The starting design is an 82-residue minibinder with three helices, and it has no reliably predicted position on its target, a RES domain-containing protein from Gammaproteobacteria.

Target sequence: MCHQNNPDLQLWLREAKVLQKRAKSTSLSRSLPVLRRLLNTKVLTNLSLIELKNNTSIIQRKHLLQMLAAENGARSWADFKQQVVTAPEGSILPNSIELRDAGYPVLWFPNATEATAYKDNHGGKVVKLGSQAAVIPQNWKS

Starting binder: SKLLKLLLKQMKAFEKDLKKVEGGSKETQLEHYKEAKEFIKEALSEVFSSGKEFNKKDKKIIKKAKKFLKKVIKKIEELENQ

Folding the sequences together gives this model.
């Protein structure tokens, strides 16, 4: 079945793989943002950031997939996967890919609230990345 | 305490990480310093919320952590004012 090789799904699977490697990195600037996301989405519970950093070996690929699904409003990875494979190609992409492909002129904002305000007045698509957000302008992708 | 010993270990790791990025861009340095700031703040908050009494060794680590946090905050302000 072609959906097993769905190109958009492969991008999400790769995102989870990259994030898992980043979470386990000895570099604190690379690992800590991912560890915070795992805790904030409640994928991992009953431990502090310090405790999780000291024991990153418990972080499995499924945890990153569950995190990505939760951050995109899905109840589970299974539900989010189904949304991705049934959607039009290129319509549900990881934020890292959308930001890369947008190129210039992505508009950066210090938070999602300001980005949303801009989008509401000028159109475009809001992409959240950590505490910051960006707007990809409407009709720029040509 | 166990949490304070882990904090000391991670502060040493941050010092090495921050030194590696000294020659990097302003944005790279800010990202690393801001992560160090938030980690130390979160760690101290957890330590103080534990309700445990601190022995002399613990107090020494706490003092080092507060000094490190102050240094990190100052560096962030300097970078943002460039």
């Amino acid at each position: 079945m072609c959906h097993q090789n769905n190109p958009d799904l492969q991008l999400w699977l790769r995102e989870a793989k990259v994030l898992q490697k980043r979470a386990k990195s000895t570099s604190l600037s690379r690992s800590l943002p991912v560890l915070r996301r795992l805790l904030n989405t409640k994928v991992l519970t009953n431990l502090s950031l310090i405790e999780l950093k000291n024991n990153t070996s418990i972080i499995q690929r499924k945890h990153l997939l569950q995190m990505l699904a939760a951050e995109n409003g899905a109840r589970s990875w299974a539900d989010f996967k189904q949304q991705v494979v049934t959607a039009p190609e290129g319509s549900i992409l990881p934020n890292s890919i959308e930001l890369r492909d947008a190129g210039y002129p992505v508009l950066w904002f210090p938070n999602a609230t300001e980005a949303t305000a801009y989008k509401d007045n000028h159109g475009g698509k809001v992409v959240k990345l950590g505490s910051q957000a960006a707007v990809i302008p409407q009709n720029w992708k040509s | 305490s166990k949490l304070l010993k882990l904090l000391l270990k991670q502060m040493k790791a941050f010092e090495k990480d921050l030194k590696k990025v000294e020659g990097g861009s302003k944005e790279t340095q800010l990202e690393h310093y801001k992560e160090a700031k938030e980690f130390i703040k979160e760690a101290l908050s957890e330590v103080f919320s534990s309700g445990k009494e601190f022995n002399k060794k613990d107090k020494k680590i706490i003092k080092k952590a507060k000094k490190f946090l102050k240094k990190v905050i100052k560096k962030i302000e300097e970078l943002e004012n460039q």

Every structure and outcome here is computed, not measured in an assay. Mutations are always in the binder, and each variant is compared with its parent, the best design so far.

## Variant 1: E46L

Q: E46, in helix 2, has no established target partner. Is E46L predicted to raise, lower or preserve binding?

A: Preserve it, roughly. Replacing the acid with a hydrophobic side chain leaves the binder's placement uncertain, and the parent stays.

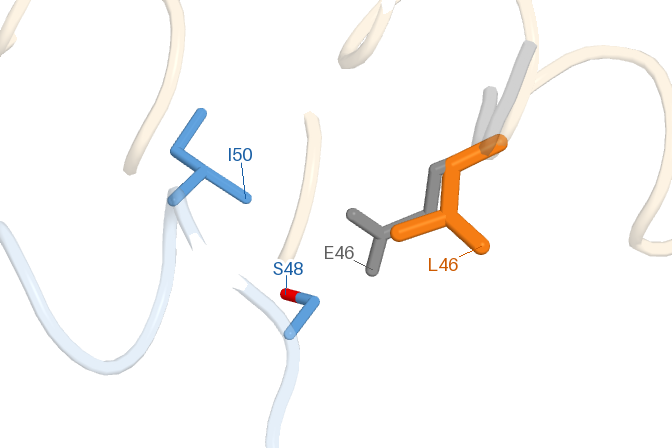
E46L near target S48 and I50, with the old side chain gray, the new one orange and target residues blue. These views use one predicted model apiece and draw its polar contacts as dashes; only those that persist from model to model count as bonds in the text.

## Variant 2: E35A

Q: E35, also in helix 2, has no dependable contact. True or false: E35A would favor predicted binding.

A: False; it is about unaffected. Trimming the side chain settles no pose, and the parent stays.

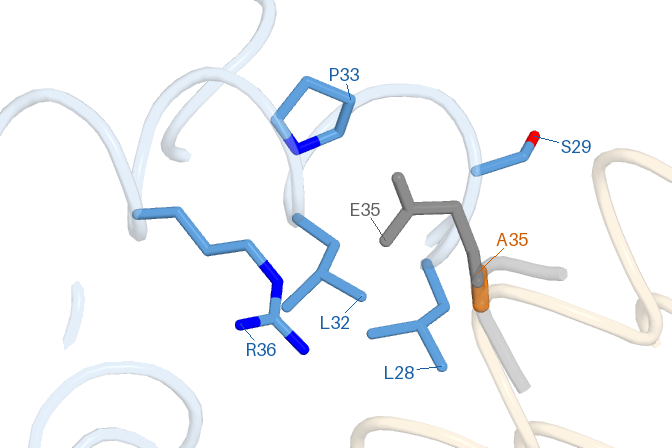
E35A near target L32, P33 and R36.

## Variant 3: L6T and F39I

Q: L6 in helix 1 and F39 in helix 2 lack known partners. Any predicted benefit from L6T with F39I?

A: None; the pair is a liability. Docking remains uncertain. Both replacements branch near the backbone, which can strain helices, but their effects cannot be separated.

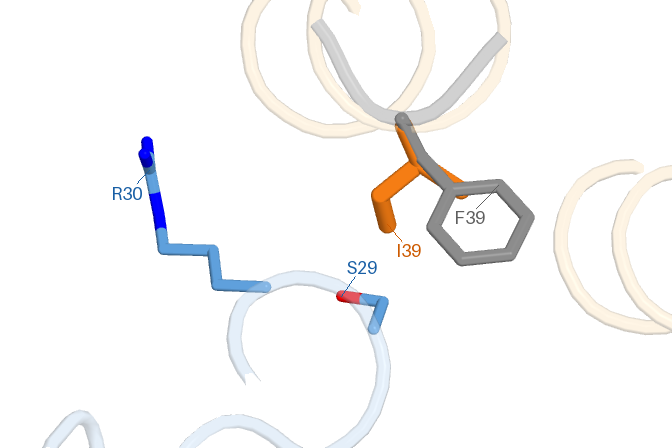
F39I near target S29 and R30, with the old binder overlaid on the new pose.

## Variant 4: E35R

Q: With E35 still unplaced, does the modelled E35R variant hold the target more tightly?

A: Seemingly not; its predicted grip loosens. No clear pose appears. Since alanine is tolerated here, arginine's bulk or positive charge is a likelier problem than losing the acid.

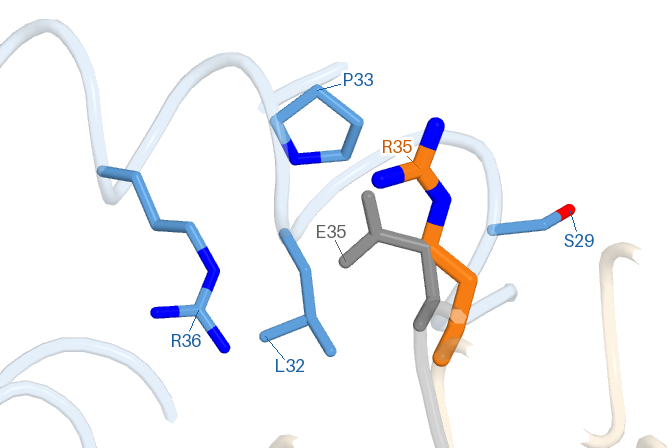
E35R near target L32, P33 and R36.

## Variant 5: L6W and D17A

Q: Neither L6 nor D17, both in helix 1, has a firm contact. Do L6W and D17A raise, lower or preserve predicted binding?

A: They lower it. The binder remains unsettled, and either the added bulk or the lost charge could be responsible.

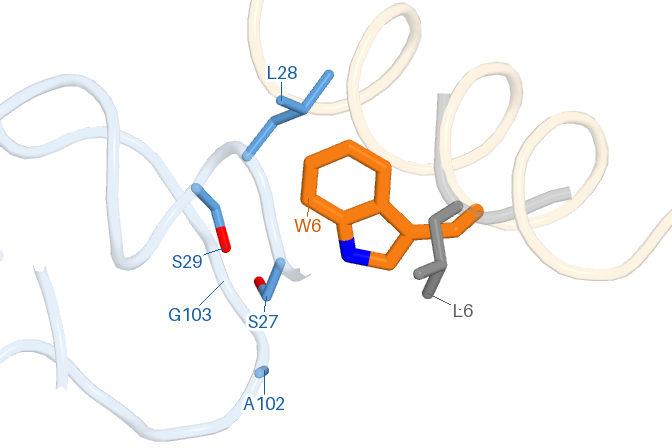
L6W near target S27, L28 and S29, with the old binder overlaid on the new pose.

## Variant 6: L6W and E42Y

Q: Like L6, E42 in helix 2 has no defined partner. True or false: L6W with E42Y would favor predicted binding.

A: False; the pair disfavors it, and placement stays doubtful. Both tryptophan variants fare worse, but L6W is never tested alone.

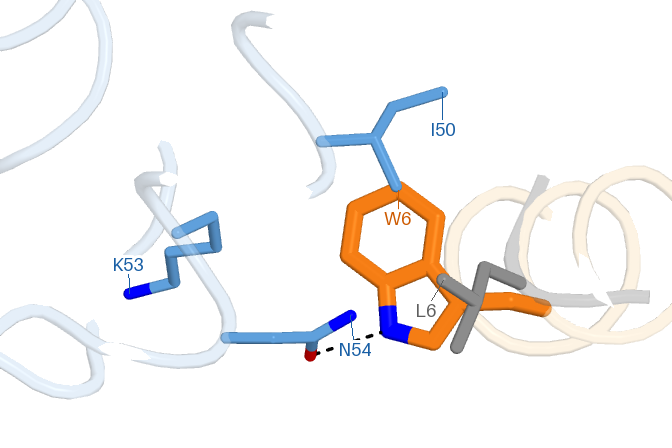
L6W near target I50, K53 and N54, with the old binder overlaid on the new pose.

## Variant 7: K9N and Q10R

Q: K9 and Q10, in helix 1, have no reliable contacts. Any predicted benefit from K9N with Q10R?

A: None; together they hurt. The positive charge shifts by one position, but there is no trustworthy interface to explain the loss.

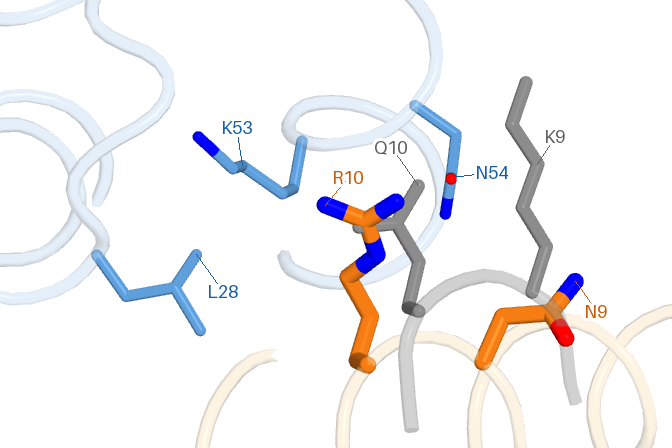
K9N and Q10R near target L28, K53 and N54.

## Variant 8: D17R

Q: D17 has no assigned partner. Does the modelled D17R variant grip more tightly?

A: Seemingly not; its predicted hold weakens. The pose is still unresolved, though the result suggests that a long, positive side chain suits this position poorly.

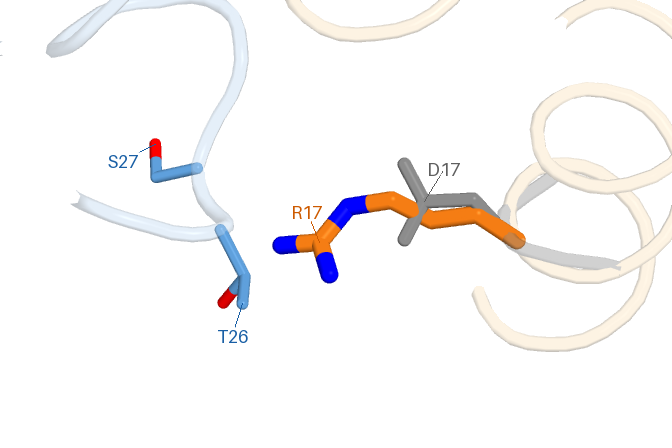
D17R near target T26 and S27, with the old binder overlaid on the new pose.

## Variant 9: A43L

Q: A43, in helix 2, has no established contact. Does A43L raise, lower or preserve predicted binding?

A: It lowers it. Leucine may be too large here, though no dependable pose confirms that. The starting design remains the parent.

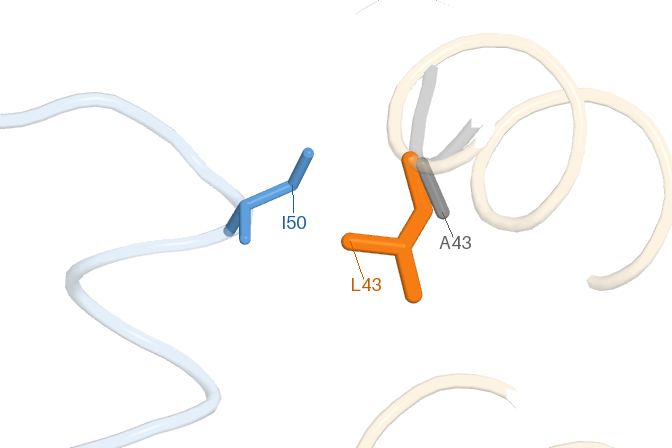
A43L near target I50, with the old binder overlaid on the new pose.

## Variant 10: F68V

Q: F68, in helix 3, has no known target partner. True or false: F68V would favor predicted binding.

A: True, and this becomes the parent. The binder now takes a defined position, yet V68 makes no consistent target contact. The effect is presumably indirect, perhaps through how the helices fit together.

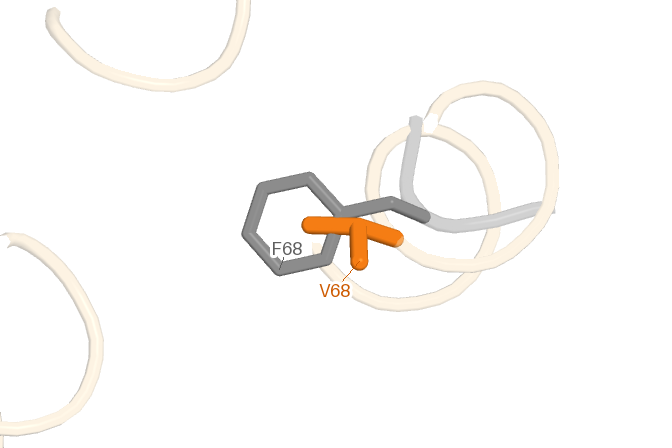
F68V, with no target residue close enough to draw.

## Variant 11: L7Q

Q: L7, in helix 1, grazes target I50. Any predicted benefit from L7Q?

A: None; it is a severe liability, and the pose becomes uncertain again. So light a contact hardly explains this. Leucine may support the binder's hydrophobic core, where polar glutamine would fit badly.

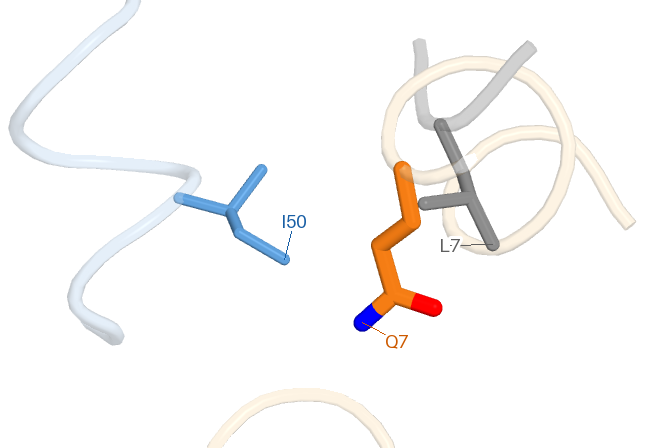
L7Q near target I50.

## Variant 12: D17E and E38Q

Q: D17 hydrogen-bonds to target S27, while E38 in helix 2 brushes target R36. Does the modelled variant with D17E and E38Q hold more tightly?

A: Seemingly yes, by a large predicted margin, and both mutations carry forward. E17 rests against target S27 and hydrogen-bonds to S29 and the backbone of L28 and S29. Q38 and binder E42 now lie against target R36, and binder Q10 meets target I50, hydrogen-bonding to its backbone. Binder F39 loses target K53, and binder E46 loses its hydrogen bond to target S48.

Glutamate's extra carbon plausibly lets the acid reach the backbone NH groups, although neither mutation is tested alone.

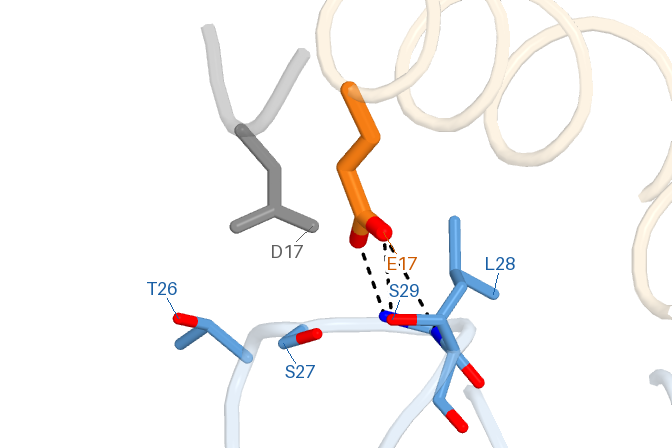
D17E near target S27, L28 and S29.

## Variant 13: L3F and A43G

Q: L3, in helix 1, sits against target I50 and E51, and A43 also meets I50. Do L3F and A43G raise, lower or preserve predicted binding?

A: They roughly preserve it, so the parent stays. F3 keeps only target I50, which G43 just skims. Binder F39 loses target L49, and binder E46 loses target S48. These contacts may be dispensable, or the larger ring may offset their loss.

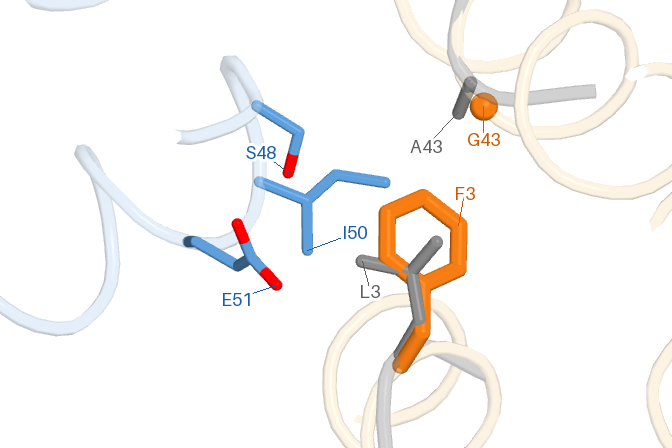
L3F and A43G near target S48, I50 and E51.

## Variant 14: H32V

Q: Binder H32, in helix 2, touches and hydrogen-bonds to target S29. True or false: H32V would favor predicted binding.

A: True, and this is the new parent. V32 gives up the hydrogen bond but stays against target S29, which binder E17 now also presses against. The smaller side chain may let the serine nestle closer to the glutamate.

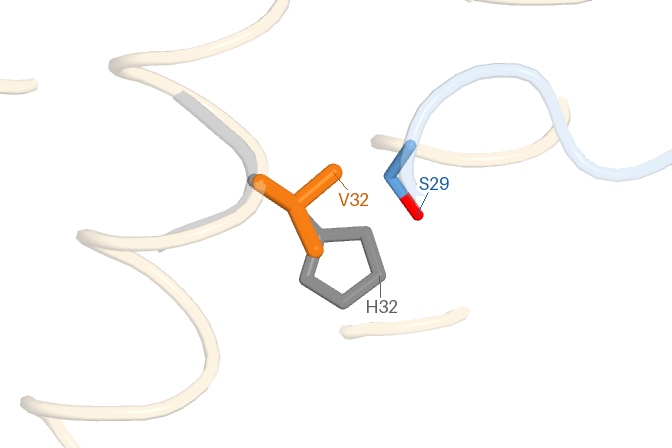
H32V near target S29.

## Variant 15: Q10F and A13Q

Q: Q10 hydrogen-bonds to the backbone of target I50 and lies against I50 and K53, while A13 in helix 1 grazes target L28. Any predicted benefit from Q10F with A13Q?

A: None; the pair is a major liability. F10 turns to target L28, and Q13 only brushes target K53. Binder L6 gains target E51 and binder E17 gains target L28, but binder L3 loses target I50 and binder F14 loses target S29 and L32. Phenylalanine cannot supply glutamine's hydrogen bond, which may unseat helix 1, though Q13 could contribute.

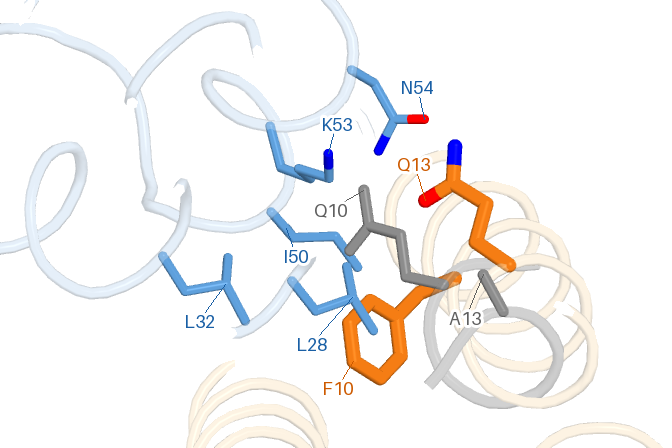
Q10F and A13Q near target L28, I50 and K53.

## Variant 16: K9T and Q10E

Q: K9 lightly touches target N54, and Q10 has its contacts with target I50 and K53. Does the modelled variant with K9T and Q10E hold more tightly?

A: Seemingly not; its predicted grip loosens sharply. T9 has no lasting contact, and E10 shifts to target L28. Binder E35 gains contact with target S29, while binder F14 and E17 stop packing against it. Charged glutamate cannot donate a hydrogen bond to a backbone carbonyl as glutamine can, a plausible cause, although K9T may share the blame.

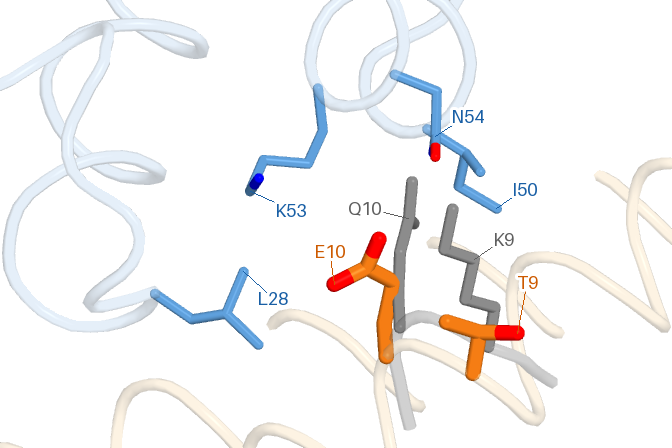
K9T and Q10E near target L28, I50 and N54.

## What the target wants

The best design is variant 14, carrying F68V, D17E, E38Q and H32V. It has a confidently modelled interface and is predicted to bind far better than the start.

Final binder: SKLLKLLLKQMKAFEKELKKVEGGSKETQLEVYKEAKQFIKEALSEVFSSGKEFNKKDKKIIKKAKKVLKKVIKKIEELENQ

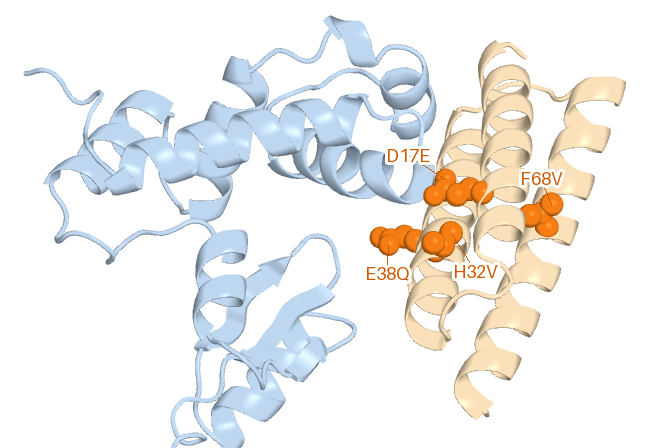
The final complex, with the target pale blue, the binder pale orange and side chains changed from the start as orange spheres.

The predictions favor hydrophobic cover from helices 1 and 2. Binder L3, L6, F39 and A43 surround target I50, while binder F14 and F39 cover target L32.

They also favor well-placed polar groups around that patch: glutamine at binder position 10 for the backbone of target I50, and glutamate at 17 for target S27 to S29, with a compact valine at 32 nearby. Binder E35 and E42 form salt bridges with target R36, flanked by binder Q38. Away from the interface, valine is preferred to phenylalanine at 68.

The predictions argue against glutamine at 7 and against replacing Q10, although Q10 is only changed in paired mutations. Arginine at 17 or 35 and leucine at 43 also look unfavorable, with the caveat that they are tested before the binder has a settled pose.